Side-chain edits in a nanobody against a Micrococcales cyclic nucleotide-binding domain-containing protein

The site on this target, a cyclic nucleotide-binding domain-containing protein from Micrococcales, mixes acidic, hydroxyl-bearing and nonpolar side chains across strands and loops. A binder must cover the nonpolar groups without leaving the polar ones short of partners. All structures here are computed, and every statement about binding is a prediction from a modeled interface, not a measurement.

Target sequence, possibly one domain of the protein: MPPDLDLYWQNYDRTLATIRAERPSTFAGLKLILDRFEPPSSGDAFFPGGADDTLALALMSAGWSVDFEEADYLYTAVHPKSGAVIQHVEGDLYCLLEGTVPSATDSPRSH

Starting nanobody: QVQLQESGGGLVQAGGSLRLSCAASGNSFSTNTMGWYRQAPGKEREFVAAIYPRGSTVYADSVKGRFTISRDNAKNTVYLQMNSLKPEDTAVYYCASLTTNYWGQGTQVTVSS

Predicted complex (target, then binder):
Amino acid sequence: MPPDLDLYWQNYDRTLATIRAERPSTFAGLKLILDRFEPPSSGDAFFPGGADDTLALALMSAGWSVDFEEADYLYTAVHPKSGAVIQHVEGDLYCLLEGTVPSATDSPRSH
Amino acid sequence: QVQLQESGGGLVQAGGSLRLSCAASGNSFSTNTMGWYRQAPGKEREFVAAIYPRGSTVYADSVKGRFTISRDNAKNTVYLQMNSLKPEDTAVYYCASLTTNYWGQGTQVTVSS
Repeated sequence: MPPDLDLYWQNYDRTLATIRAERPSTFAGLKLILDRFEPPSSGDAFFPGGADDTLALALMSAGWSVDFEEADYLYTAVHPKSGAVIQHVEGDLYCLLEGTVPSATDSPRSH
Repeated sequence: QVQLQESGGGLVQAGGSLRLSCAASGNSFSTNTMGWYRQAPGKEREFVAAIYPRGSTVYADSVKGRFTISRDNAKNTVYLQMNSLKPEDTAVYYCASLTTNYWGQGTQVTVSS
């Protein structure tokens, strides 16, 4: 049976909506959301980039600062609360700096 | 590959100003995202500010309006202008090349009340 393309795109959109709603501030938090949609084959995480900056817009809505090199396939993002730094290259995400959550009474931290 | 050397730290009274400098050696400075982080004794490292290669900036909420990050690509140097300093700004300040994950040794800033 061919893949269900409608379900694929529903899950794609739900992944972006989950990023907006849960507002992950560290790479580990973001990776948990992204891996449920599609685990990486290279890089530290993966989300298929569109021609339209959809992941970058979700990240900005979630509080990340994004500096585009070229549209949605080459950018760096910094989260100003955690200090996390990620780089996006054509769908692959790389954790350059994990970040820490300031009020450390819950949630895993990366150090 | 890249060495980072911070300078400009010291003792200052609350309400005062300091300017930190971070000199980078090596290639590719102009294409790196540069940042300042700080760590007070007994606390986790905290993000302060970052500047992207093309000059856009991002700040932690605790320093917005008081601190300014800037870069001079001709001198391979990043700056942190710190105004209206408060005792809670007391920390070791680290310069970082975030794209390559290189860190300076830190410079102490102490703000007395």

Numbering is sequential along each chain. Each mutant is made from, and compared with, the best design so far, called the template. Edited residues always belong to the nanobody.

The first mutant changes Arg54 to Met and Asn101 to Tyr, and predicted binding is much weaker, with no reliable pose. In the template, Arg54 of CDR2 forms a salt bridge with target Asp67, hydrogen-bonds to the Phe68 backbone and rests against Glu69. Met cannot replace those polar interactions, a likelier cause than the edit at CDR3 residue 101, which only grazes target Leu96 and Leu97.

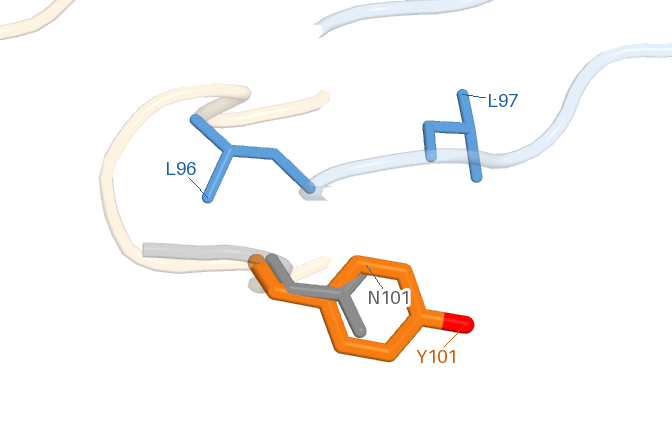
Asn101 to Tyr near target Leu96 and Leu97, laid onto the template's pose, with the old side chain gray, the new one orange and the target blue. Only one of the repeated predictions is pictured each time, with dashes for its possible hydrogen bonds; some don't hold up in repeat predictions, and the text doesn't count them.

Ser56 to Asn, Leu98 to Val and Thr99 to Asn together raise predicted affinity, and this mutant becomes the template. In CDR2, Asn56 hydrogen-bonds to target Asp67, perhaps because it reaches farther than Ser, which has no steady contact. In CDR3, Val98 keeps target Val85 and adds Leu97, while residue 99 stays marginal. Framework Arg45 also gains a backbone hydrogen bond to target Thr100. No one edit can be given the credit.

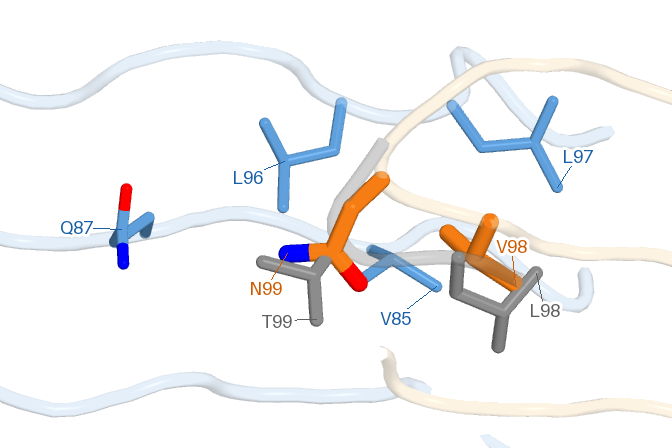
Leu98 to Val and Thr99 to Asn with target Val85, Gln87, Leu96 and Leu97.

Changing Thr100 to Asn and Asn101 to Gly is expected to help, and both edits are carried forward. Neither new CDR3 residue steadily touches the target, and a faint contact between residue 101 and target Leu97 disappears, so the contacts do not explain the gain.

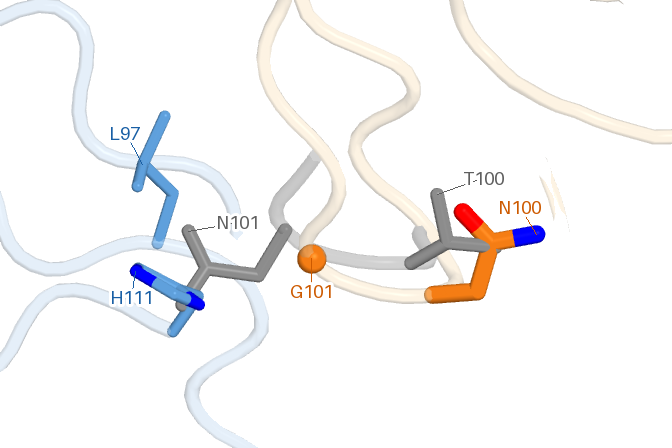
Thr100 to Asn and Asn101 to Gly with target Leu97 and His111.

With Ser28 to Thr and Val98 to Leu, predicted affinity is essentially unchanged, and the template stays. CDR1 residue 28 has no steady contact in either form. Val98, which in this template lies against target Val85 and Leu96, gives way to a Leu that keeps only Val85, while nanobody Asp61 gains a salt bridge with target Lys81. Either aliphatic residue seems acceptable at 98.

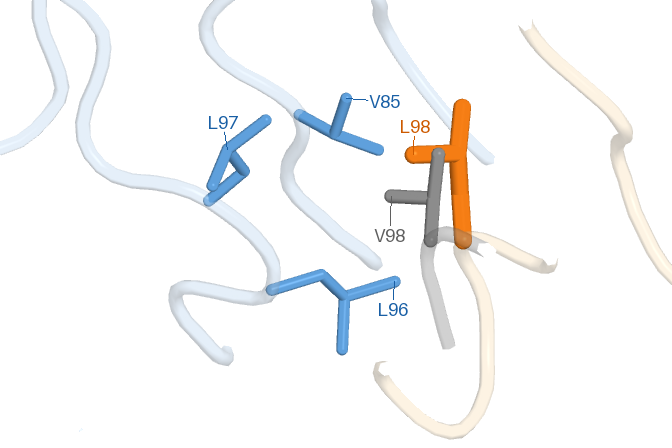
Val98 to Leu with target Val85, Leu96 and Leu97.

Tyr52 to Asn with Val98 to Trp is expected to hurt greatly and yields no dependable pose. Tyr52 of CDR2 hydrogen-bonds to the side chain and backbone of target Ser65 and packs against Asp67, Thr76 and Val78. Asn is probably too short to do both jobs, and Trp may crowd target Val85 and Leu96.

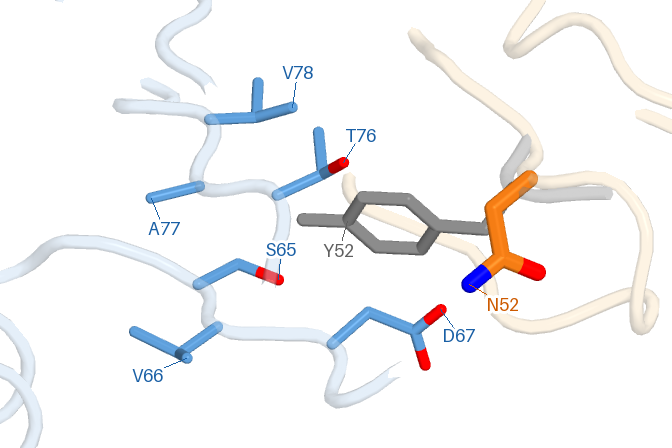
Tyr52 to Asn, laid onto the template's pose, with target Ser65, Asp67, Thr76 and Val78.

For Tyr52 to Glu, Arg54 to Ala and Gly101 to Leu, predicted affinity is far lower, and the binder cannot be placed with confidence. The edits remove the ring and the salt bridge while putting a carboxylate near target Asp67, where repulsion is plausible.

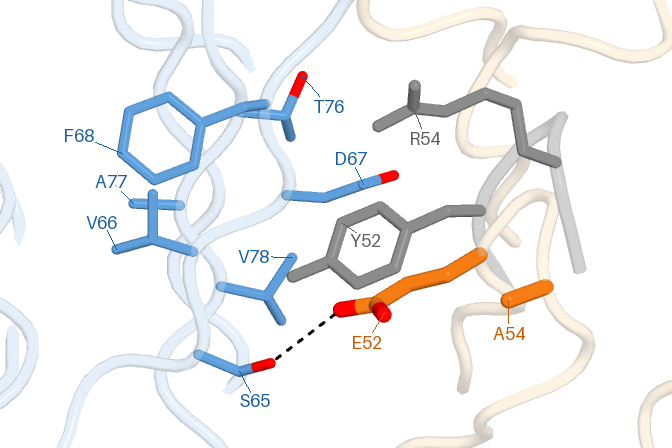
Tyr52 to Glu and Arg54 to Ala with target Ser65, Asp67, Phe68 and Val78.

Combining Arg54 to Leu, Val58 to Tyr and Val98 to Gln greatly weakens predicted binding and leaves the pose uncertain. Leu cannot pair with target Asp67, and Gln brings an amide to a nonpolar patch. Val58 of CDR2 nestles against target Ser65, Val78 and Pro80, where Tyr may not fit.

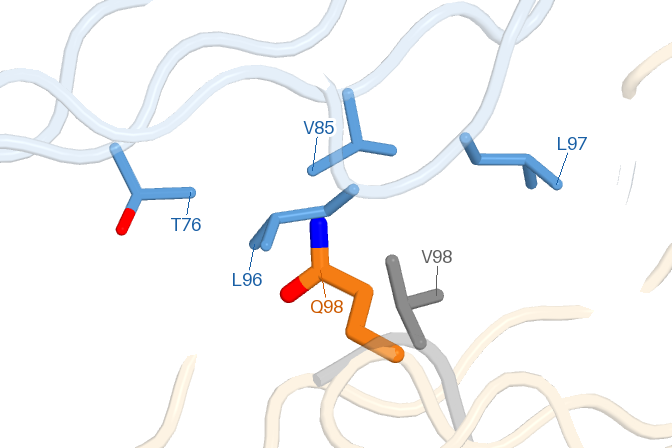
Val98 to Gln, laid onto the template's pose, with target Val85, Leu96 and Leu97.

The mutant carrying Tyr52 to His and Gly101 to Asp has much lower predicted affinity and no trustworthy pose. His is aromatic but shorter than Tyr, so it may fail to reach target Ser65. Asp adds charge at a position that has no steady partner in the template.

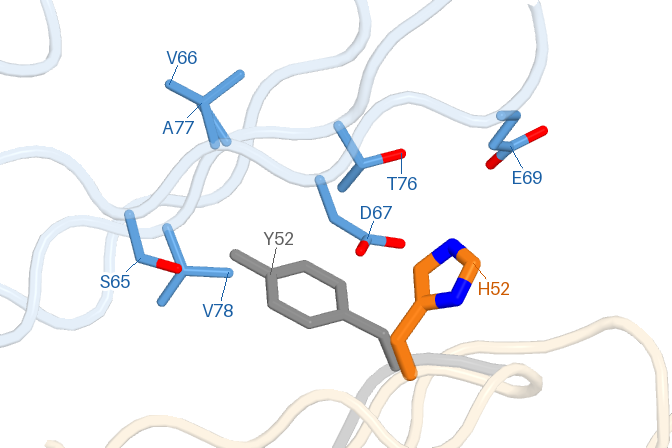
Tyr52 to His, laid onto the template's pose, with target Ser65, Asp67, Thr76 and Val78.

When Tyr52 to His accompanies Val58 to Lys and Gly101 to Tyr, predicted binding is far weaker, again without a settled pose. Besides giving up the Tyr52 hydroxyl, this mutant puts a long, charged side chain where Val meets nonpolar target Val78 and Pro80.

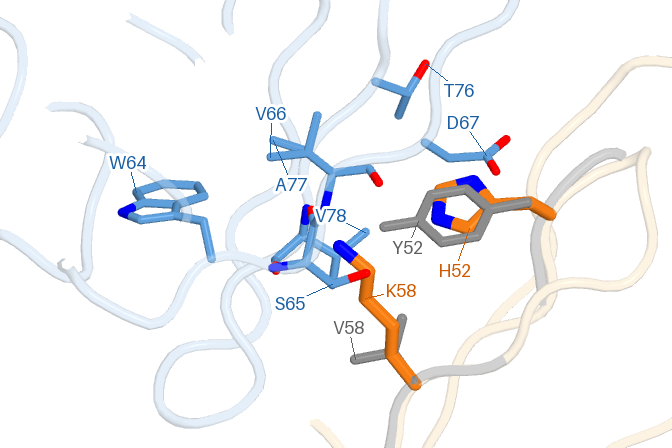
Tyr52 to His and Val58 to Lys, laid onto the template's pose, with target Ser65, Asp67 and Val78.

Tyr52 to Trp and Arg54 to Lys are expected to hurt badly. Trp packs broadly on target Ser65, Asp67, Thr76 and Val78 and hydrogen-bonds to the Thr76 backbone, but loses the hydrogen bonding to Ser65. Lys merely brushes target Glu69, abandoning Asp67 and Phe68. Nanobody Asn56 gains packing on Asp67, while Val98 loses target Leu96. Keeping a ring and a positive charge appears insufficient without the original polar geometry.

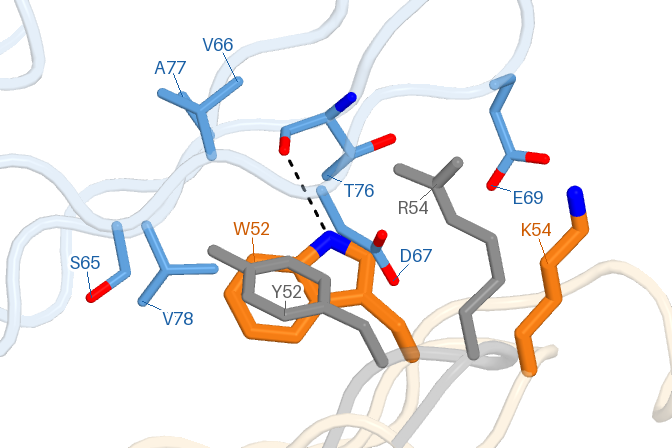
Tyr52 to Trp and Arg54 to Lys with target Ser65, Asp67, Glu69, Thr76 and Val78.

With Val58 to Ala, Val98 to Leu and Gly101 to Leu, predicted affinity is lower. Ala58 only skims target Ser65, and nanobody Tyr52 loses its packing on target Thr76 and Val78. Leu98 keeps only target Val85, though Leu101 now covers Leu96 and Leu97. Nanobody Arg54 gains packing and a salt bridge with target Glu69, and Asn99 a backbone hydrogen bond to target Gln87. These gains apparently cannot offset the loosening around Val78.

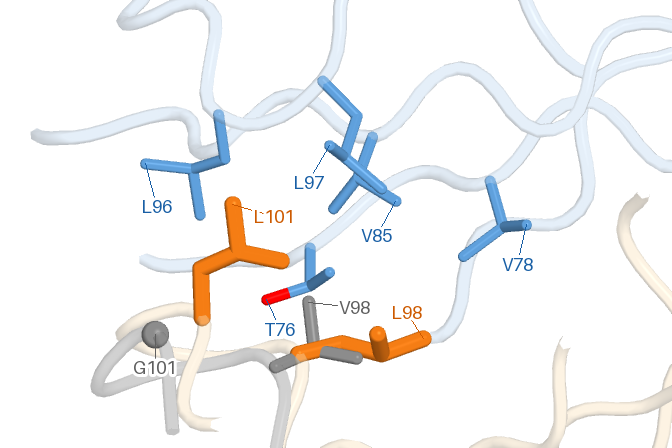
Val98 to Leu and Gly101 to Leu, with the old binder laid onto the new pose, near target Val85, Leu96 and Leu97.

Pairing Val58 to Phe with Gly101 to Thr gives much weaker predicted binding and no credible pose. Phe is nonpolar like Val, so its bulk against target Ser65, Val78 and Pro80 is the likelier problem, although losing the flexibility of Gly101 could also matter.

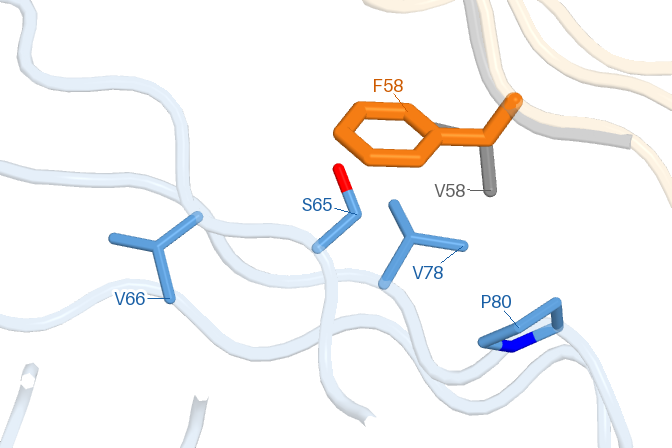
Val58 to Phe, laid onto the template's pose, with target Ser65, Val78 and Pro80.

Tyr52 to Lys, Tyr59 to Asp and Gly101 to Leu lower predicted affinity sharply, leaving the placement unresolved. Lys might complement target Asp67, but it has no flat ring to lay over Thr76 and Val78. Tyr59 of CDR2 has only a glancing contact with target Pro80 to lose.

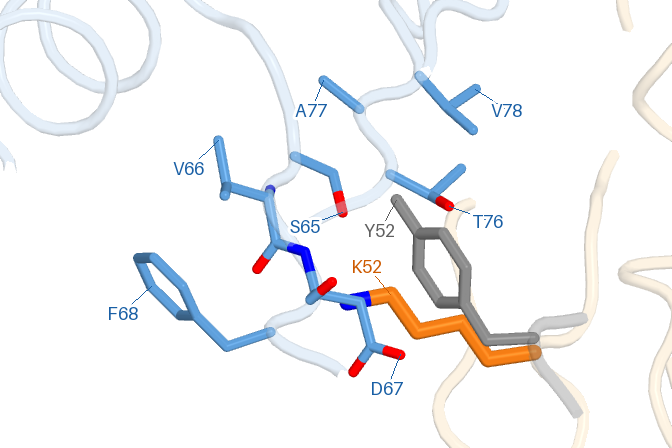
Tyr52 to Lys, laid onto the template's pose, with target Ser65, Asp67, Thr76 and Val78.

The combination of Tyr52 to Asn, Arg54 to Phe and Val58 to Ile is expected to hurt severely, and no firm pose emerges. Ile is a conservative replacement, but any effect it has is probably masked by the loss of the residues that bond to target Ser65, Asp67 and Phe68.

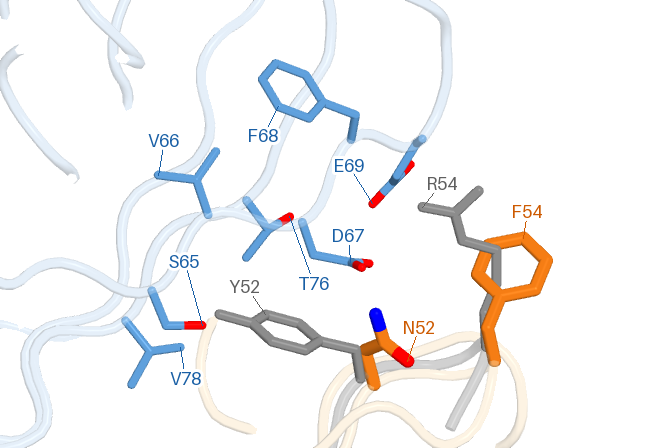
Tyr52 to Asn and Arg54 to Phe, laid onto the template's pose, with target Ser65, Asp67 and Phe68.

After Thr33 to Leu, Tyr52 to Leu and Asn99 to Asp, predicted binding is much weaker. The pose shifts: Leu52 retains target Asp67 and Val78 but not Ser65 or Thr76, and Asp99 loses a faint contact with target Leu96. Leu33 of CDR1 now packs on Thr76, and nanobody Arg54 adds packing and a backbone hydrogen bond with Asp67. Nonpolar packing seems a poor substitute for the bonding to Ser65.

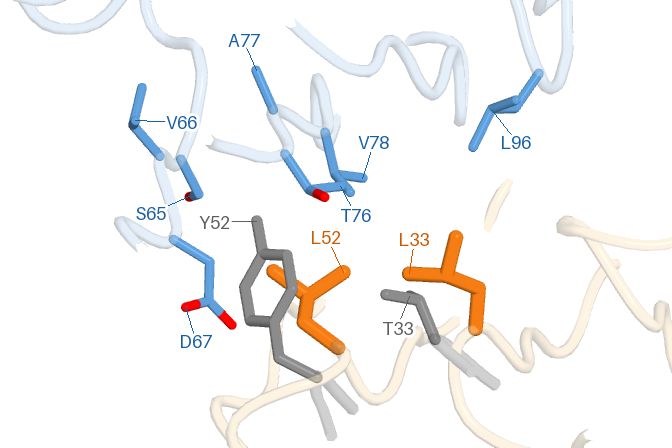
Thr33 to Leu and Tyr52 to Leu with target Ser65, Asp67, Thr76 and Val78.

Trimming Asn56 to Gly and Val58 to Ala makes predicted affinity far lower. The hydrogen bond from residue 56 to target Asp67 disappears, and Ala58 loses target Pro80 while hardly reaching Ser65 and Val78. Both losses probably contribute.

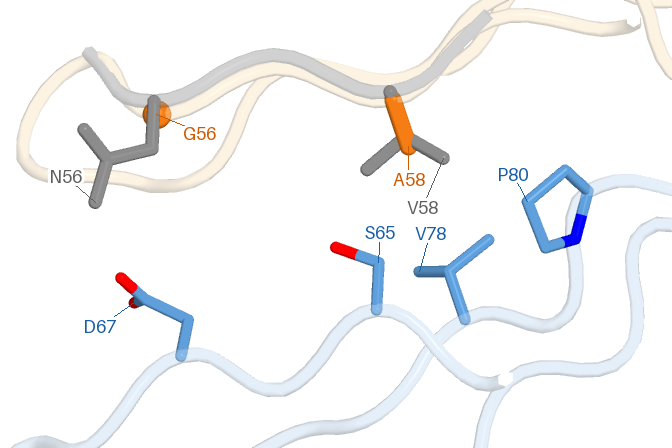
Asn56 to Gly and Val58 to Ala with target Ser65, Asp67, Val78 and Pro80.

Val58 to Gln with Asn99 to Tyr is expected to hurt considerably, and the model finds no convincing pose. Gln is longer and more polar than Val, which may suit target Val78 and Pro80 poorly. Tyr adds bulk where Asn only grazes target Leu96.

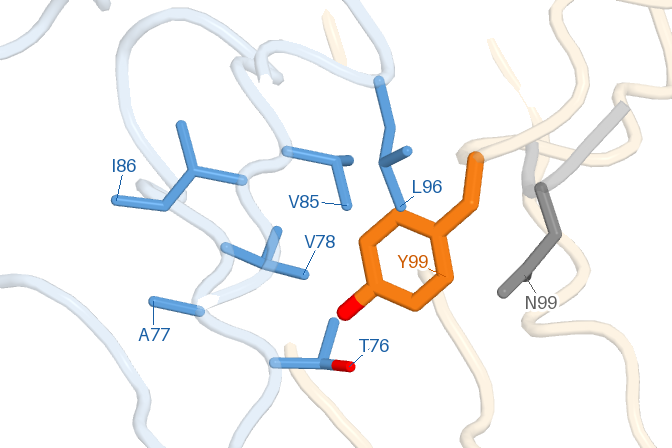
Asn99 to Tyr, laid onto the template's pose, with target Thr76, Val85 and Leu96.

The best design overall carries Ser56 to Asn, Leu98 to Val, Thr99 to Asn, Thr100 to Asn and Asn101 to Gly. Its predicted binding is stronger than that of the starting nanobody, and its interface is modeled with moderate confidence.

Final nanobody: QVQLQESGGGLVQAGGSLRLSCAASGNSFSTNTMGWYRQAPGKEREFVAAIYPRGNTVYADSVKGRFTISRDNAKNTVYLQMNSLKPEDTAVYYCASVNNGYWGQGTQVTVSS

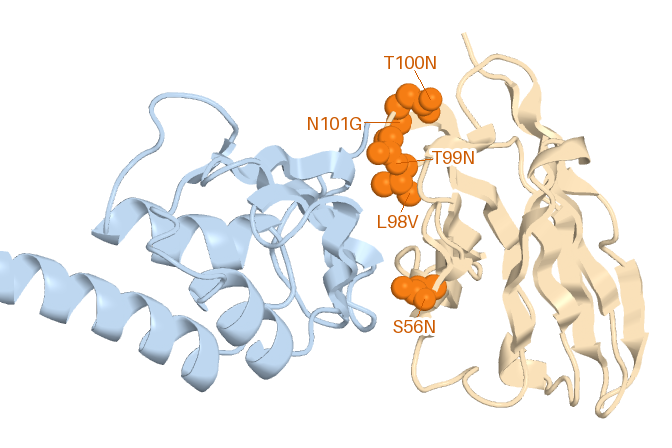
The whole final complex, with the target pale blue, the nanobody pale orange and side chains that differ from the start as orange spheres.

The predictions favor a binder anchored through CDR2: Tyr52 to bond with target Ser65 and cover Thr76 and Val78, Arg54 and Asn56 to engage target Asp67, and a compact, nonpolar Val58 against target Val78 and Pro80. In CDR3 they favor Val or Leu at 98 against target Val85, followed by Asn99, Asn100 and Gly101, whose benefit the contacts do not explain. The unedited framework completes the interface, with Tyr37, Phe47 and Trp103 laying aromatic side chains across target Val78, Pro80, Gly83 and Leu97, and Arg45 bonding to target Thr100. Although no edit is tested alone, the predictions argue against replacing Tyr52 or Arg54, even with similar residues, and against shrinking, enlarging or adding polarity to residue 58.